Biochemist: Which surface does this minibinder cover on its target, the nucleotide pyrophosphohydrolase from Bittarella massiliensis?

Target: MERLSYIELAGRQCPLNFSLGAVEEIGRRYGSLEGMQEAFSAFDEKPIHEALGDILWILAVLLRQGAEYCRVMEGREEEPFTEEQLKCLLGAQDAGRITEALTEAMQLGQGREVEVQADPKNGEAAQGR

Starting binder: SRLIFRIFYLVASIVATGLAYEEVVAEGESEENEERAEELEEELEELREELAEAKAEKAALAQ

Modelled complex:
């Protein structure tokens, strides 16, 4: 099943992984999860080139986590594109494609991370059985 | 184009709100925590509805 999603970069299918490590790294950059939400809401108001810089940083995080997943699970070395390489490779025309890929990766990781709560009985189910 | 940013924001908000909910539940049961958890559940439901609407709009535009 799908732990990874992919984005095509420079003719390669590059793995993306919205892991707990990615969540922690992104949260640290923006100070908190609320800060992350506020930063992302501002994307709708920013000039596209400024929003793209933040989006490419996030893309680089997910690429690193995707490569690490492949290394751990498949024993394959996958060299993820760095943020600087992404800035060289991608431009404003790619913003839609990039945000779509990030969104899909987050939805996959969300299902995996949040699924612990997907079938809650209730709050009193802890040890009161 | 702005629709895709809105979708990204909604997904990020669902993740953040879901983690906040899990933290409140893990802190234990108190009147404050129960009220907060209910609030977060309502926010999650609203965000999921908005996301579903935005995704449907995006799918319609892609056709």
């Amino acid at each position: 099943m799908e732990r990874l999603s992919y984005i095509e970069l420079a003719g390669r299918q590059c793995p993306l992984n919205f892991s707990l490590g990615a969540v922690e790294e992104i949260g640290r950059r923006y100070g908190s999860l609320e800060g992350m939400q506020e930063a992302f809401s501002a994307f709708d108001e920013k000039p596209i080139h400024e929003a793209l810089g933040d989006i490419l940083w996030i893309l680089a995080v997910l690429l690193r986590q995707g490569a690490e997943y492949c290394r751990v699970m498949e024993g394959r070395e996958e060299e993820p594109f760095t943020e600087e390489q992404l800035k060289c490779l991608l431009g404003a025309q790619d913003a839609g494609r990039i945000t779509e890929a990030l969104t899909e990766a987050m939805q996959l990781g969300q299902g995996r991370e949040v699924e612990v709560q997907a079938d809650p009985k209730n709050g009193e189910a802890a040890q009161g059985r | 184009s702005r629709l895709i940013f809105r979708i990204f924001y909604l997904v990020a908000s669902i993740v953040a709100t879901g983690l906040a909910y899990e933290e409140v539940v893990a802190e234990g049961e108190s009147e404050e925590n129960e009220e907060r958890a209910e609030e977060l559940e309502e926010e999650l439901e609203e965000l999921r509805e908005e996301l579903a609407e935005a995704k449907a709009e995006k799918a319609a535009l892609a056709q």

Structural biologist: A largely helical, hydrophobic face that includes L33, F40, F43, L102 and M106, bordered by polar Q37, D44 and E100. The binder's first helix makes most of the contacts. Every structure and binding effect here is computed, not measured.

Biochemist: What does the binder mutation R2H do?

Structural biologist: Predicted affinity decreases. R2 reaches from a loop to target D44, while the histidine variant has no reliable pose. Histidine is shorter and mostly neutral, so it may suit that acidic edge less well.

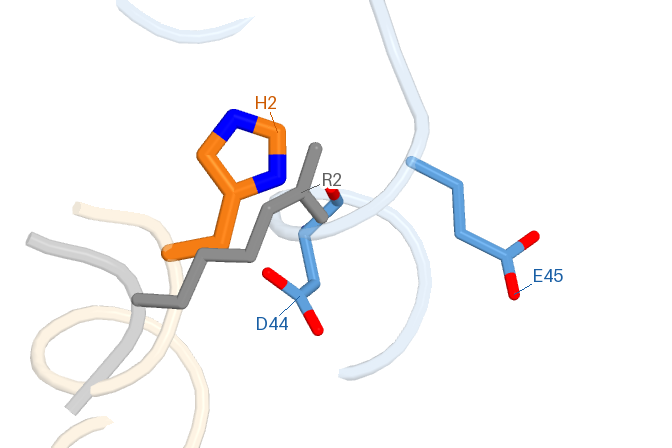
R2H near target D44 and E45, with the old side chain gray, the new one orange and target residues blue. Dashes in these pictures mark polar contacts in a single prediction; a bond that most other predictions lack is treated as absent in the text.

Biochemist: And A16D?

Structural biologist: A predicted loss. A16, in the first helix, lies against target L33 and Q37. The variant cannot be placed confidently, but a carboxylate beside leucine is plausibly costly to bury.

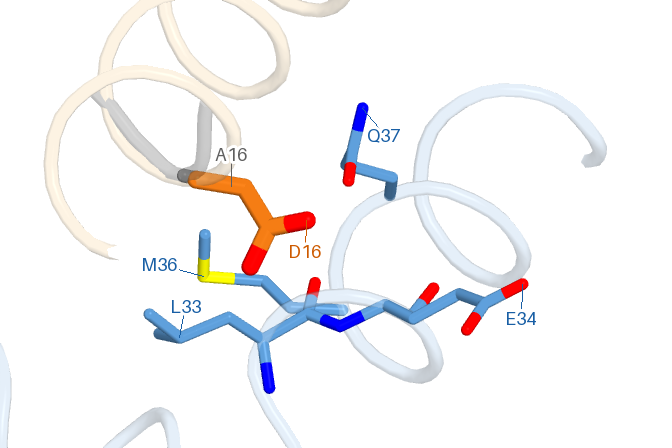
A16D laid onto the earlier pose, near target L33, M36 and Q37.

Biochemist: What about K58N?

Structural biologist: It is less likely to bind, by the model. K58, on the second helix, forms a salt bridge with target E100. Neutral asparagine cannot, which may be why the pose becomes uncertain.

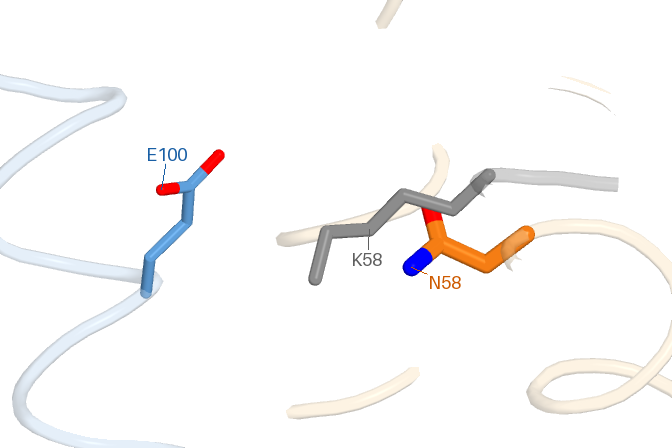
K58N beside target E100.

Biochemist: How does F8I+L51I fare?

Structural biologist: The modelled interface deteriorates. Binder F8 nestles among target F40, F43, L102 and M106, whereas binder L51 only grazes target Q107. I suspect the lost ring, but there is no dependable pose and the mutations come together.

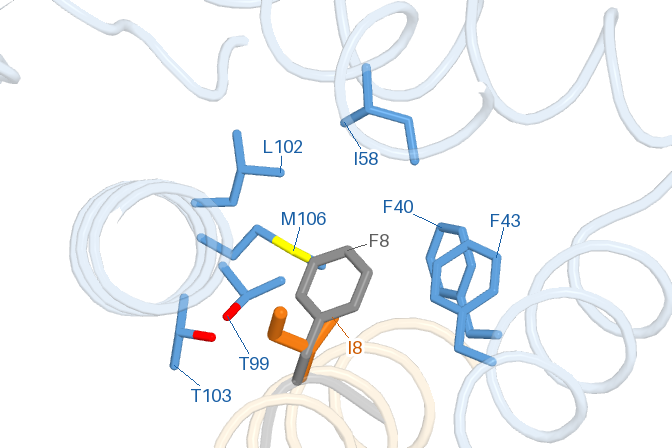
F8I laid onto the earlier pose, near target F40, F43, L102 and M106.

Biochemist: And I4V+Y9K+E29D?

Structural biologist: Predicted affinity is essentially unchanged, so the starting design remains the current lead. Binder position 4 moves from target G96 to E100. Y9 meets target Q37, F40 and S41; lysine meets F40 and F43 and forms a salt bridge with D44, which binder R2 leaves. These exchanges may cancel. Binder position 29 has no steady contact either way.

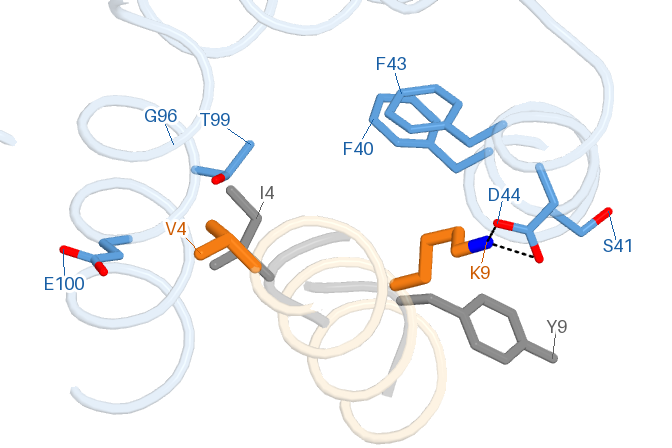
Y9K and I4V near target F40, F43, D44, G96 and E100.

Biochemist: What comes of A12L+Y21L+K58H?

Structural biologist: A predicted loss, with no trustworthy pose. In the current lead, A12 touches target F40 and Y21 makes no lasting contact. Giving up the lysine that pairs with target E100 could contribute, as with K58N, so this says little about leucine at 12.

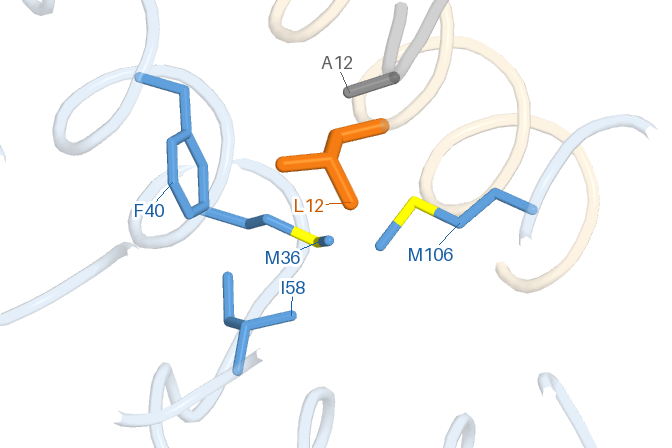
A12L near target M36, F40 and M106.

Biochemist: And F8S+Y21S+E22Y?

Structural biologist: That is predicted to bind more weakly. Binder Y21 and E22 have no steady partners, while small, polar serine could hardly fill the hydrophobic site of F8. That is inference, since the placement is unreliable and no mutation is isolated.

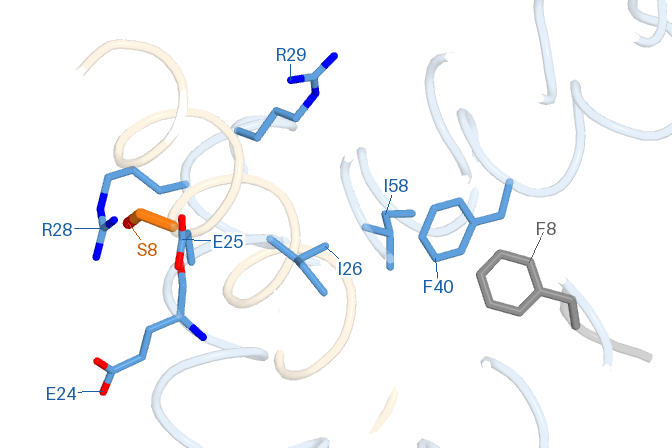
F8S laid onto the earlier pose, with target I26, F40 and I58 among the residues drawn.

Biochemist: What does R2Q give?

Structural biologist: Predicted affinity falls, and the pose is uncertain. Like histidine, glutamine lacks arginine's reach and dependable positive charge, which probably matter beside target D44.

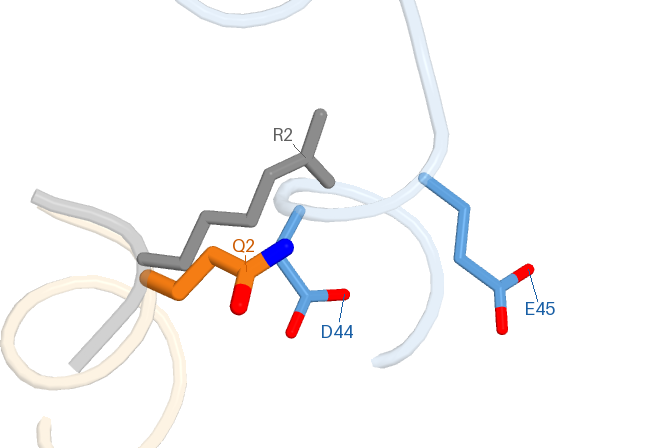
R2Q near target D44 and E45.

Biochemist: How about V15Y?

Structural biologist: The modelled interface improves, and this becomes the current lead. V15, in the first helix, touches target F18 and Q110. Tyrosine keeps those and extends to V23, L33 and V114, apparently covering hydrophobic surface that valine cannot reach.

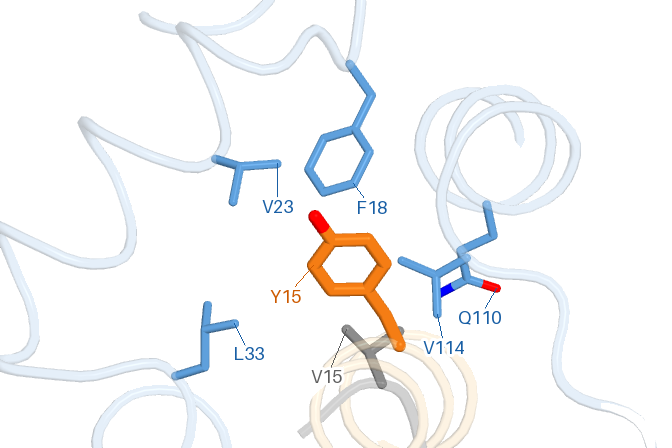
V15Y among target F18, V23, L33, Q110 and V114.

Biochemist: Then R2K+Y15P+E41K?

Structural biologist: Predicted affinity decreases. Binder K2 still meets target D44, and binder position 41 stays uninvolved. Proline retains target F18 and Q110 but loses the tyrosine's extra reach, and may distort the helix. Binder L19 also leaves target L33, and new contacts elsewhere evidently do not compensate.

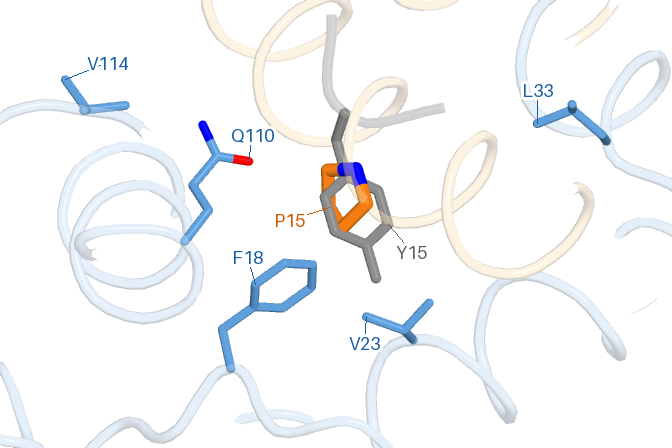
Y15P near target F18, V23, L33, Q110 and V114.

Biochemist: And V11S+G18Y+L19N?

Structural biologist: It is less likely to bind, by the model. Binder V11 rests against target T103, M106 and Q107, binder L19 against target L33, and binder G18 skims target V114. Polar replacements may weaken that packing, or tyrosine may crowd it; without a credible pose I cannot tell.

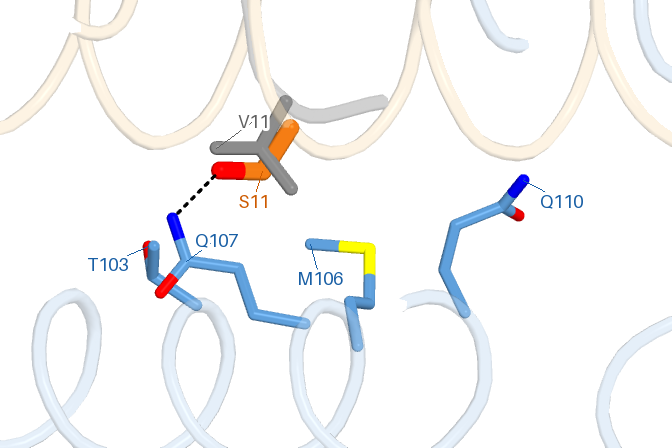
V11S near target T103, M106, Q107 and Q110.

Biochemist: What happens with I4P+A12F+K55E?

Structural biologist: A large predicted gain, making it the current lead. Binder A12 reaches only target F40 and M106; phenylalanine adds F18, L33, M36 and Q37. Binder position 4, near the helix start where proline is tolerated, trades target E100 for G96 and keeps T99. Binder position 55 just brushes target Q107 either way, and binder R2 gains target I48. Filling hydrophobic space at 12 is the likeliest explanation, though it is not isolated.

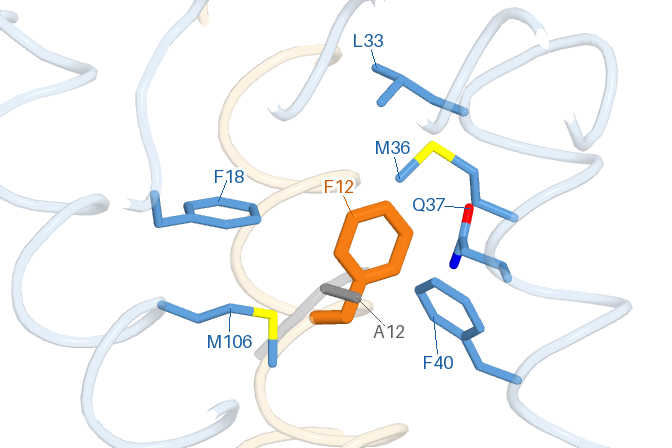
A12F among target F18, L33, M36, Q37, F40 and M106.

Biochemist: And Y9T?

Structural biologist: Predicted affinity decreases sharply. Binder Y9 spans target Q37, F40 and S41, but threonine keeps only S41. Binder S13 loses its hydrogen bond to target Q37, although binder T17 gains one, and binder P4 leaves target T99. In this setting, the ring seems to supply cover that nothing replaces.

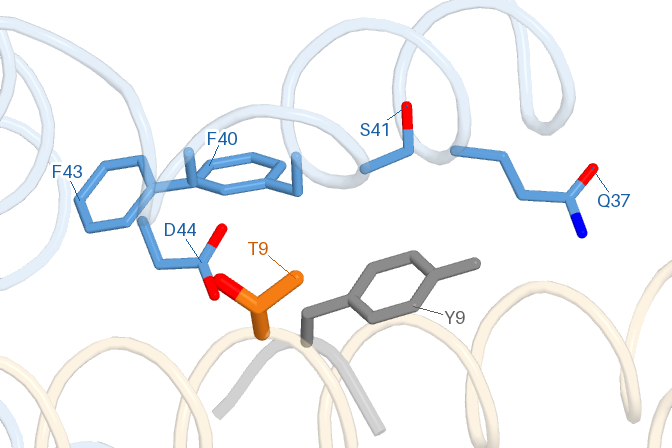
Y9T near target Q37, F40 and S41.

Biochemist: What about Y9T+S13M+A16F?

Structural biologist: This is predicted to bind more tightly, and takes over as the current lead. The pose shifts, and binder T9 now meets target F40 and F43. Binder M13 replaces serine's hydrogen bond to target Q37 with packing against M36 and Q37. Binder position 16 moves from target Q37 to F18, V23, I26 and M36, while binder R6 gains target D44 and binder T17 gains target L33. Since Y9T alone is a large predicted loss, the larger hydrophobic pair probably compensates, perhaps by reseating the helix.

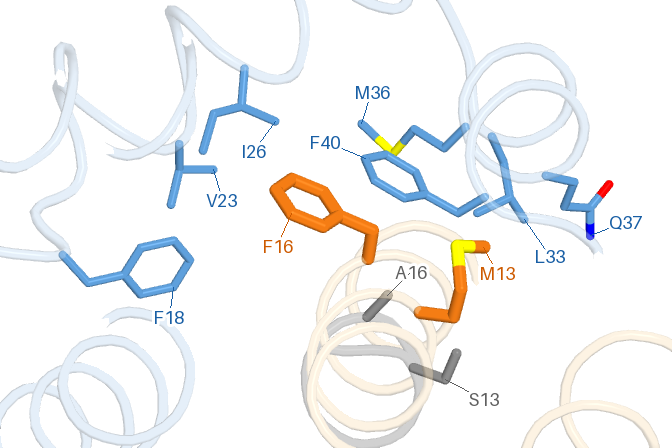
A16F and S13M near target F18, V23, I26, M36 and Q37.

Biochemist: How does F5L+F12L do?

Structural biologist: Predicted affinity increases, so it is the new current lead. Binder L5 keeps target D44, A95 and T99, exchanging F43, I48 and A51 for I55. Binder L12 keeps target M36, F40 and M106 but gives up I26. Target F40 gains binder M13 and loses binder F8. The contacts do not readily explain the gain; leucines may simply fit the shifted pose better.

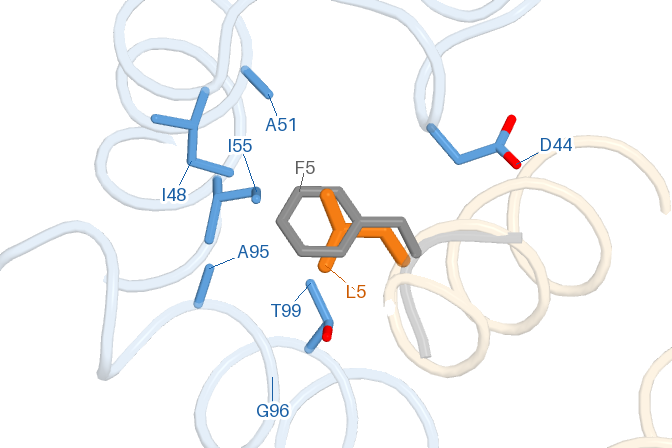
F5L near target D44, I55, A95 and T99.

Biochemist: And L5M+F16L+L19I?

Structural biologist: The modelled interface deteriorates. Binder M5 leaves target A95 and T99 for F43, I48 and A51. Binder L16 keeps target M36 but swaps V23 and I26 for L33 and Q37, and binder position 19 moves from grazing target V23 to touching L33. Binder R2, T9 and L12 also lose contacts. Withdrawing the ring from the hydrophobic patch may matter, though the mutations are not separated.

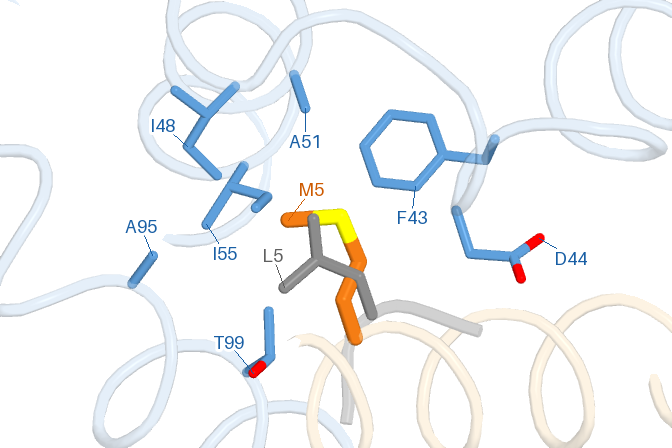
L5M near target F43, I48, A51, A95 and T99.

Biochemist: Which design is best overall?

Structural biologist: The one carrying I4P+F5L+Y9T+A12L+S13M+V15Y+A16F+K55E. Its modelled interface is confident, and it is predicted to bind far more tightly than the start.

Final binder: SRLPLRIFTLVLMIYFTGLAYEEVVAEGESEENEERAEELEEELEELREELAEAEAEKAALAQ

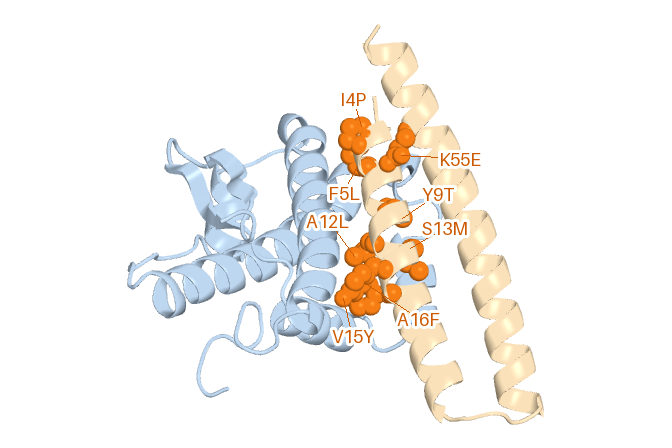
The whole final complex, with the target pale blue, the binder pale orange and side chains that differ from the start as orange spheres.

Biochemist: So what does this target want from a binder?

Structural biologist: The predictions favor a helix with a continuous hydrophobic face. That means leucine at binder position 5 against target I55 and A95, phenylalanine at 8 against F43, L102 and M106, and valine at 11 against T103 and M106. Leucine at 12 and methionine at 13 cover target M36 and F40, while aromatics at 15 and 16 cover the patch formed by target F18, V23 and I26. At the edge, they favor arginine at binder position 2, which ends up hydrogen bonding to the backbone of target D44 and K46.

They disfavor histidine or glutamine at 2, aspartate at 16, and asparagine at 58, at least in the starting pose. Variants that shrink F8, make V11 polar or put proline at 15 also lose predicted affinity, though always alongside other mutations. Threonine at 9 is favored only in company with the larger side chains at 13 and 16, so each side chain has to be judged with its neighbours.